# Side-chain changes in a nanobody against a BON domain-containing protein

The target is a BON domain-containing protein.

Target sequence: MRYEIRVDGHMSETLAKAFPELDHVVMSGQTVLYGSVIDEAQLFGLLARCQSLGLHVLEMRQVPE

Starting nanobody, numbered sequentially along the chain: DVQLVESGGGLVQAGGSLRLSCAASGFTFSDYFMYWGRQAPGKGREWVSGIQWDGSFTAYASSVKGRFTISRDNAKNTLYLQMNNLKPEDTALYYCARLTDSDPFYYSDSSFHWGQGTQVTVSS

Predicted starting complex, target first:
Amino acid sequence: MRYEIRVDGHMSETLAKAFPELDHVVMSGQTVLYGSVIDEAQLFGLLARCQSLGLHVLEMRQVPE
Amino acid sequence: DVQLVESGGGLVQAGGSLRLSCAASGFTFSDYFMYWGRQAPGKGREWVSGIQWDGSFTAYASSVKGRFTISRDNAKNTLYLQMNNLKPEDTALYYCARLTDSDPFYYSDSSFHWGQGTQVTVSS
């Protein structure tokens, strides 16, 4: 399954390294984390990591392979 | 101490609806993402839904998307799950959860505070 997680603000490279499962791109004052997710347990784990890091999640959506 | 108390479960026919509540205490509710999980007989616990601290973002397991709606009322320290079009495979003990403060990067069942659960049974 492939997902995009859109977060408010510019994510530093150091903070982006907390998401080794995903790639990232910064655009228009936001950061998009994206990539393959093995299962829904990993997906909710990534969401919990966003909470732990204080990230404001704007959107999470499944995208076509 | 963190307390999470679920309610609203019961027996319902397939196609029916239930609304679950989770009363939270012992922490600042509006600072935390909240989650619903469930455990069916003979299976491991699985995630159902999650909601960001201000309610602006929600997530759902694919098996419930379009049928279940998570919400929260931060003034009442209460998390909700509206369950519509219930199916026999939704039969499970439903738990609300909050992430613990102790280990932020690698998550297991022990990384969360869990409530006692409320039973949902869907008859065919």
């Amino acid at each position: 399954m492939r997902y995009e997680i859109r977060v408010d603000g510019h994510m530093s490279e150091t903070l982006a390294k907390a998401f080794p499962e995903l790639d990232h791109v910064v655009m228009s004052g936001q950061t998009v984390l994206y990539g393959s997710v093995i299962d829904e347990a990993q997906l909710f784990g990534l969401l919990a990591r966003c909470q732990s890091l204080g990230l404001h999640v704007l959107e999470m959506r499944q995208v076509p392979e | 101490d963190v307390q999470l108390v679920e309610s609203g479960g019961g027996l319902v026919q397939a196609g029916g609806s239930l609304r679950l509540s989770c009363a939270a205490s012992g922490f600042t509710f509006s600072d935390y993402f909240m989650y619903w999980g469930r455990q069916a007989p003979g299976k491991g616990r699985e995630w159902v839904s999650g909601i960001q601290w201000d309610g602006s973002f929600t997530a759902y397991a694919s098996s419930v998307k379009g049928r279940f709606t998570i919400s929260r009322d931060n003034a009442k320290n209460t998390l909700y799950l509206q369950m519509n079009n219930l199916k026999p495979e939704d039969t499970a003990l439903y738990y609300c959860a909050r992430l613990t403060d102790s280990d932020p990067f690698y998550y297991s069942d022990s990384s969360f505070h869990w409530g006692q659960g409320t039973q949902v049974t869907v008859s065919s």

All structures and binding effects described here are computed predictions, not measurements.

Trial 1. Phe33→Asp, in the nanobody's CDR1, is predicted to be severely damaging. The original ring lies against target Leu47 and Gln51, whereas the variant cannot be placed reliably on the target. A short, charged side chain is probably a poor substitute for an aromatic surface next to leucine. The starting sequence remains the working design.

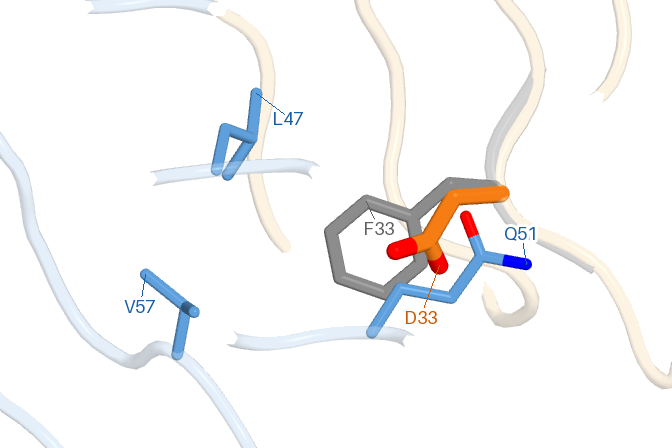
Phe33→Asp overlaid on the earlier pose, with the old side chain in gray, the new one in orange and target Leu47, Gln51 and Val57 in blue. Only one of the repeated predictions is pictured each time, with dashes for its possible hydrogen bonds; the description keeps to bonds found in a majority of the models.

Trial 2. With Gln52→Met in CDR2, predicted binding is greatly reduced. Gln52 touches target Val57 and hydrogen bonds to its backbone. Methionine is similar in length but lacks the amide, and no dependable complex emerges, which suggests that a nonpolar group is ill suited to this stretch of target backbone.

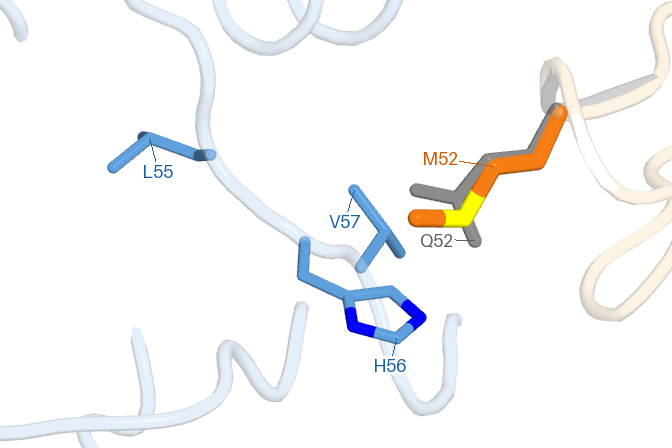
Gln52→Met on the earlier pose, beside target Leu55, His56 and Val57.

Trial 3. Gln52→Lys underperforms the working design by a wide margin in silico. The binding mode becomes uncertain, so the fate of the bond to target Val57 is unknown. Polarity alone appears insufficient, and lysine's length or positive charge may be the obstacle.

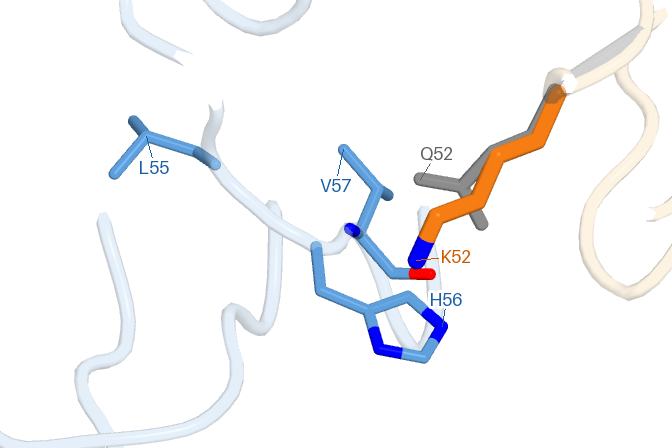
Gln52→Lys on the earlier pose, beside target Leu55, His56 and Val57.

Trial 4. Tyr35→Ile/Gly50→Ile/Ala59→Val, spanning CDR1 and CDR2, is predicted to be highly damaging. In the working design, Tyr35 contacts target Phe44 and Leu47 and hydrogen bonds to Gln51, while binder Ala59 rests on Phe44 and Gly50 only grazes it. The variant has no well-defined placement. Loss of the hydroxyl or crowding by branched side chains could be responsible, but the changes cannot be separated.

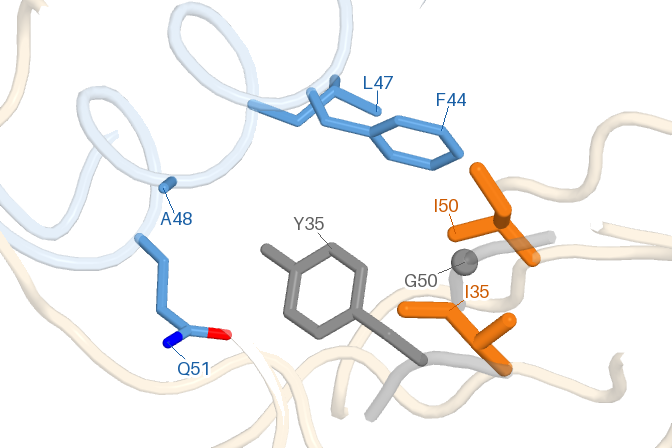
Tyr35→Ile/Gly50→Ile with target Phe44, Leu47, Ala48 and Gln51.

Trial 5. Phe33→Met/Phe57→Asp/Leu99→Ile alters all three CDRs, and predicted binding is sharply reduced. Binder Phe57 normally covers target Leu47, Val57, Glu59 and Met60, while Phe33 meets target Leu47 and Gln51, and Leu99 meets Ala48 and Gln51. No reliable arrangement is found for the variant. Removing two rings plausibly strips away too much nonpolar surface, although no single change can be blamed.

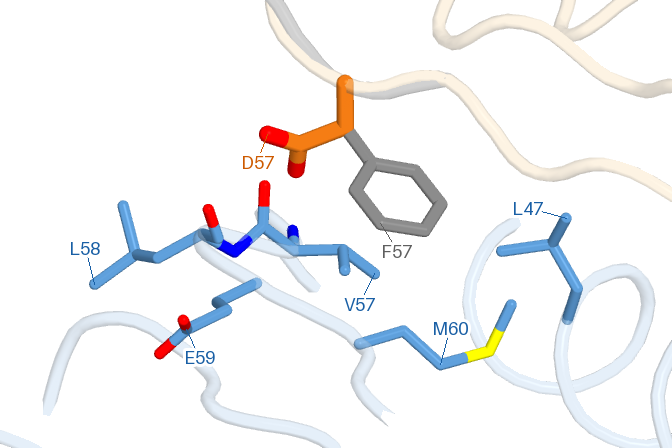
Phe57→Asp on the earlier pose, with target Leu47 and Val57 through Met60.

Trial 6. Gly50→Leu in CDR2 is predicted to be advantageous. Where glycine scarcely reaches target Phe44, leucine sits against both Phe44 and Leu47, probably filling a gap over this hydrophobic face of the helix. Its neighbours adjust: binder Tyr35 and Ala59 lose contact with Phe44, and Tyr35 gains target Ala48. Leu50 enters the working design.

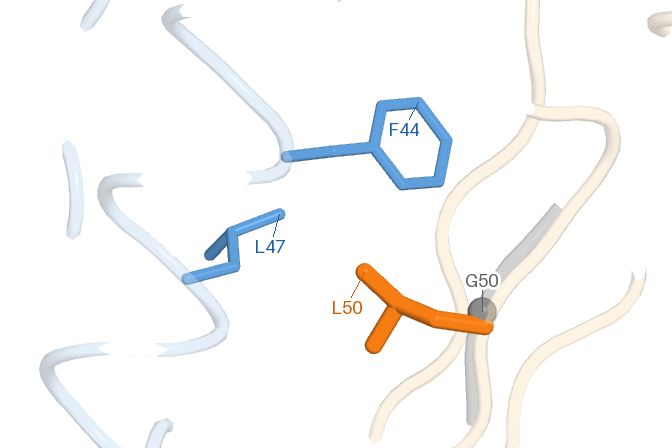
Gly50→Leu with target Phe44 and Leu47.

Trial 7. Phe57→Leu in CDR2 underperforms in silico. Leucine keeps the contacts with target Val57, Glu59 and Met60 but no longer reaches Leu47. The phenyl ring seems to bridge the target's helix and strand in a way that the smaller side chain cannot, and Phe57 is retained.

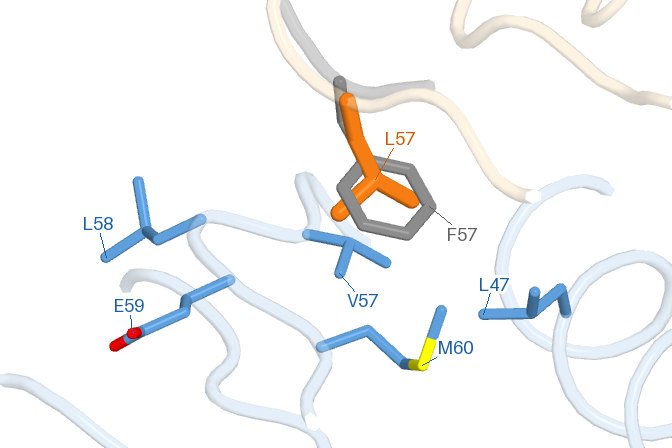
Phe57→Leu with target Leu47 and Val57 through Met60.

Trial 8. After Gln52→Glu, predicted binding is reduced. Glutamate preserves the hydrogen bond to the backbone of target Val57 and adds one to His56. However, glutamine's packing against both residues disappears, as does the bond from binder Ser56 to target His56. The new bond may not repay these losses and the cost of partly burying a charge, and the change is dropped.

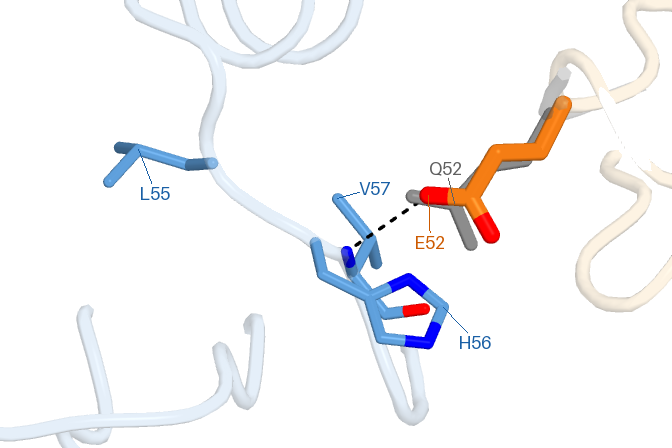
Gln52→Glu with target Leu55, His56 and Val57.

Trial 9. Asp54→Gln, also in CDR2, is predicted to be strongly damaging. Asp54 hydrogen bonds to target His56, and the variant yields no trustworthy complex. A short carboxylate may suit the histidine, or the shape of the binder's own loop, better than a longer neutral amide.

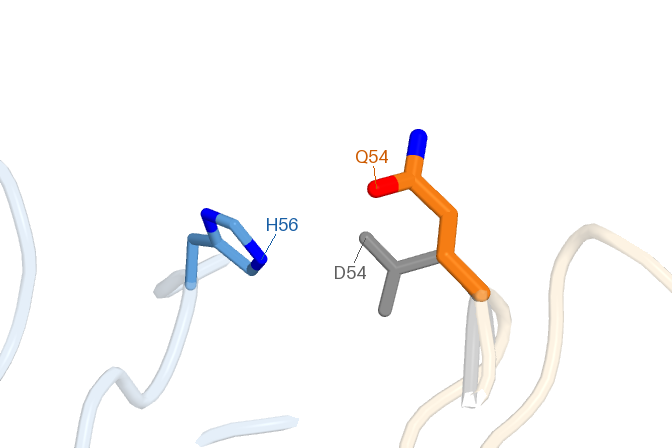
Asp54→Gln on the earlier pose, next to target His56.

Trial 10. Phe57→Trp underperforms heavily in silico. Phenylalanine spans target Leu47, Val57, Glu59 and Met60, but with tryptophan the nanobody's position is unresolved. Since both are aromatic, the size or shape of the indole is the likelier difficulty.

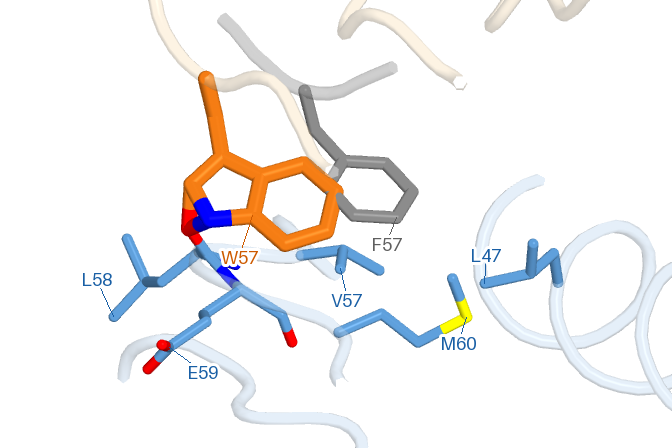
Phe57→Trp with target Leu47 and Val57 through Met60.

Trial 11. With Tyr107→Phe in CDR3, predicted binding is improved. The ring stays against target Gly45, Ala48 and Arg49, while the hydrogen bond to Ser52 goes with the hydroxyl, and binder Leu99 loses its contact with Ala48. These losses do not explain the gain, though a ring without a hydroxyl may be easier to bury. Phe107 joins Leu50 in the working design.

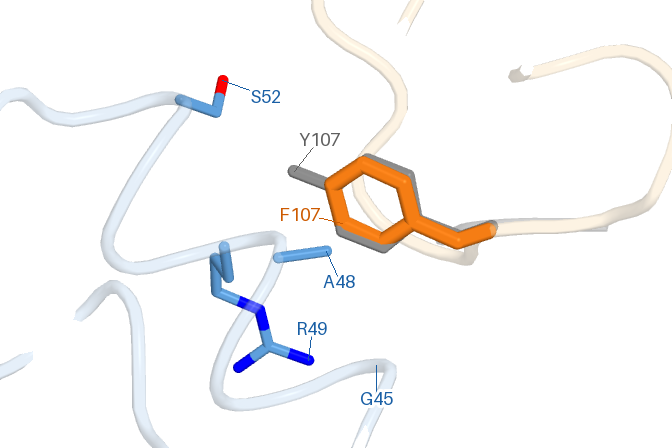
Tyr107→Phe with target Gly45, Ala48, Arg49 and Ser52.

Trial 12. Phe33→Arg is predicted to be very damaging. In the current working design Phe33 leans on target Gln51, and the arginine variant finds no settled orientation. Both charges have now fared poorly here, pointing to a preference for an uncharged, probably aromatic, side chain.

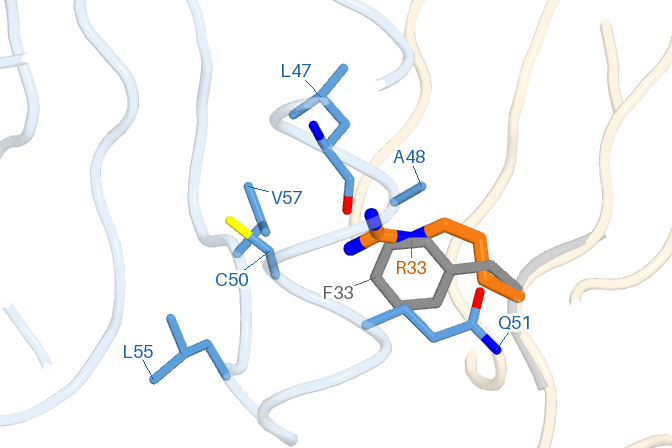
Phe33→Arg on the earlier pose, among target residues including Leu47, Gln51 and Val57.

Trial 13. Leu50→Phe leaves predicted binding greatly reduced. The ring touches target Phe44 and Leu47 just as leucine does, but nearby contacts shift. Binder Tyr35 trades its hydrogen bond to target Gln51 for one to the Ala48 backbone and regains Phe44, binder Gln52 bonds to target His56, and binder Phe57 loses Leu47. The extra bulk appears to push its neighbours out of more useful interactions, and Leu50 stays.

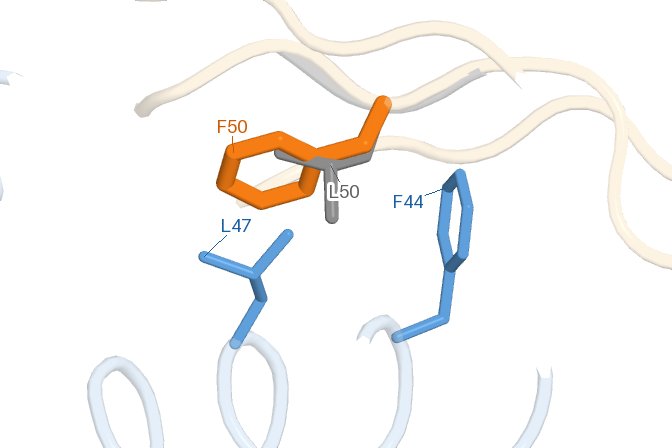
Leu50→Phe with target Phe44 and Leu47.

Trial 14. Tyr32→Trp/Ser56→Leu/Phe112→Arg, one change in each CDR, underperforms drastically in silico. Beforehand, Ser56 hydrogen bonds to target His56, while Tyr32 and Phe112 merely brush target Gln51 and Ala48, respectively. The variant lacks a credible bound structure. Leucine cannot make the serine's bond, but either of the other changes could also disturb the loops, so the cause is open.

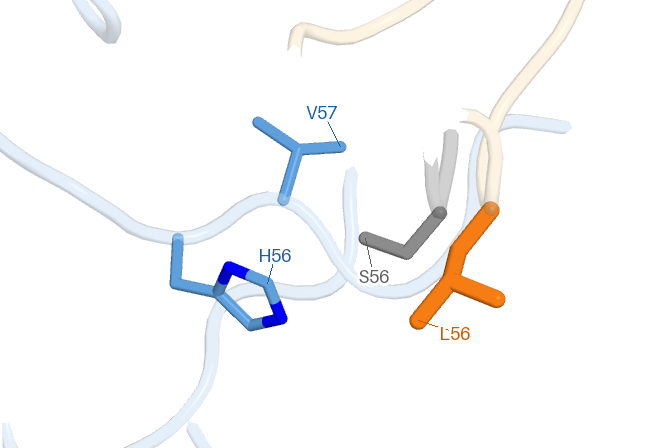
Ser56→Leu with target His56 and Val57.

Trial 15. Phe57→Trp, now tested alongside Phe107, is predicted to be severely damaging. This time a complex is defined, in which tryptophan keeps target Leu47, Val57, Glu59 and Met60 and adds Leu58. Binder Leu99 regains target Ala48, and Phe107 gains target Phe44 but loses Arg49. The contacts do not readily explain so large a penalty, and touching more of the target need not mean a better fit.

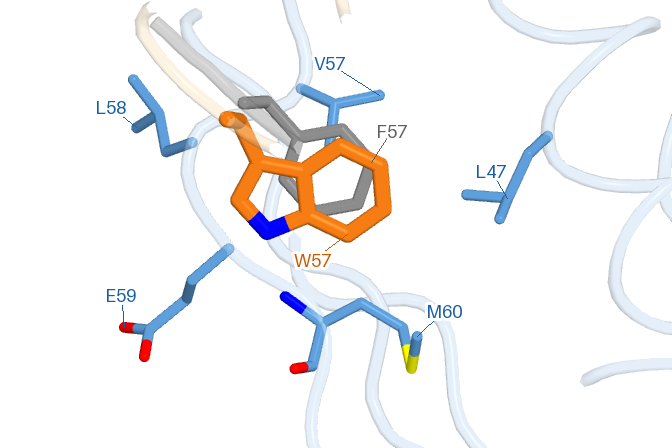
Phe57→Trp beside target Leu47 and Val57 through Met60.

Trial 16. Phe33→Trp/Gln52→Asp/Phe105→Tyr, one change in each CDR, outperforms the working design in silico. Trp33 reaches target Leu47 and Val57 as well as Gln51. Asp52 makes no lasting contact, giving up glutamine's interactions with target His56 and Val57. Tyr105 keeps target Ala18, loses packing against Pro20 and Arg49, and forms a backbone hydrogen bond to Arg49. Binder Trp53 also leaves target Gln51, Gly54 and Leu55. The larger ring at 33 may take over Val57 as the shorter residue at 52 withdraws, but no variant isolates any of these changes. All three are carried forward.

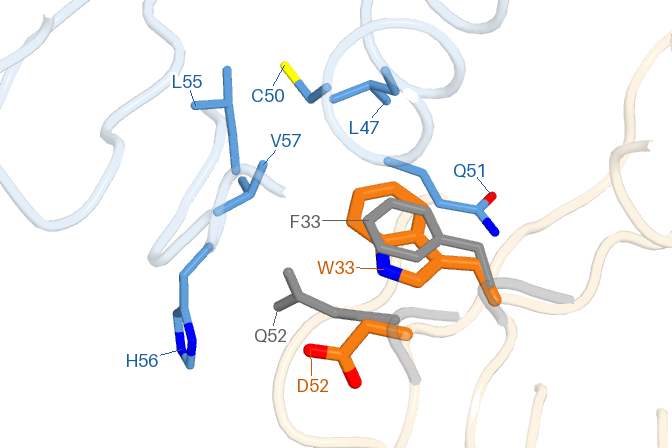
Phe33→Trp/Gln52→Asp among target residues including Leu47, Gln51, His56 and Val57.

Trial 17. When Phe57→Trp is made in this new working design, predicted binding is sharply reduced. Phe57 still covers target Leu47, Val57, Glu59 and Met60 before the change, and afterwards the nanobody cannot be positioned with confidence. The same result in three backgrounds suggests that the site itself accommodates an indole poorly.

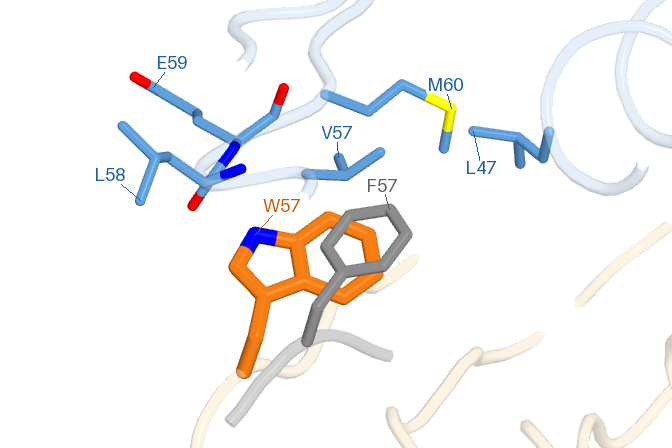
Phe57→Trp near target Leu47 and Val57 through Met60.

Trial 18. Trp33→Ser is predicted to be highly damaging. The indole lies across target Leu47, Gln51 and Val57, and without it no convincing complex forms. Serine is presumably too small and polar to cover this patch, in keeping with the other nonaromatic residues tried here.

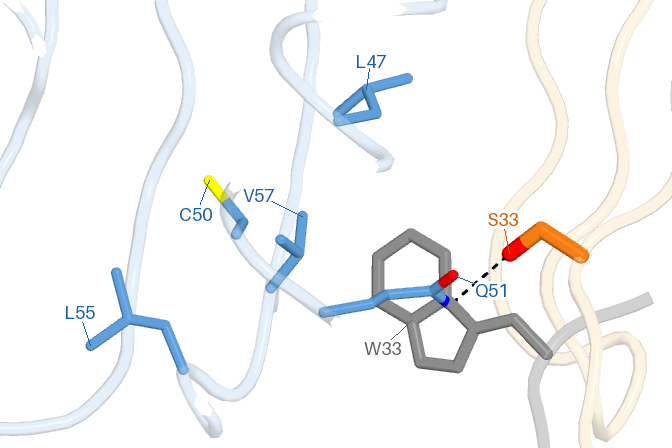
Trp33→Ser on the earlier pose, with target residues including Leu47, Gln51 and Val57.

The best design overall comes from trial 16 and carries Phe33→Trp/Gly50→Leu/Gln52→Asp/Phe105→Tyr/Tyr107→Phe. It far outperforms the starting nanobody in silico, and its interface is predicted with confidence.

Final sequence: DVQLVESGGGLVQAGGSLRLSCAASGFTFSDYWMYWGRQAPGKGREWVSLIDWDGSFTAYASSVKGRFTISRDNAKNTLYLQMNNLKPEDTALYYCARLTDSDPYYFSDSSFHWGQGTQVTVSS

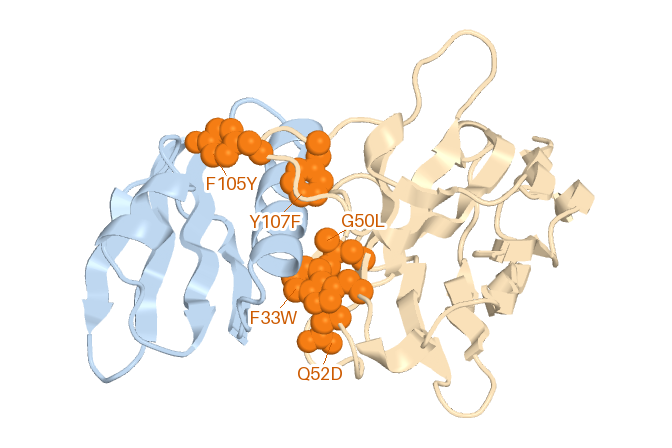
The final complex, with the target in pale blue, the nanobody in pale orange and side chains that differ from the start as orange spheres.

The predictions favor a binder that covers target Phe44, Leu47, Val57 and Met60 with closely sized hydrophobic side chains. Binder position 33 does best with an aromatic ring, tryptophan in the final design. Position 50 prefers leucine to glycine or phenylalanine, and position 57 prefers phenylalanine to leucine or tryptophan. At 107, phenylalanine is favored over tyrosine against target Ala48 and Arg49.

Around this core, the best model has hydrogen bonds from binder Tyr35, Ser62 and Tyr105 to target Gln51, Glu40 and Arg49, respectively, with binder Trp47 against target Phe44. None of these positions is tested alone. Near target His56, the predictions favor keeping binder Asp54, and at position 52 they accept glutamine, or aspartate in the company of Trp33 and Tyr105. They disfavor small or charged residues at 33, methionine, lysine or glutamate at 52, and added bulk beyond Leu50 and Phe57, even when it brings new contacts.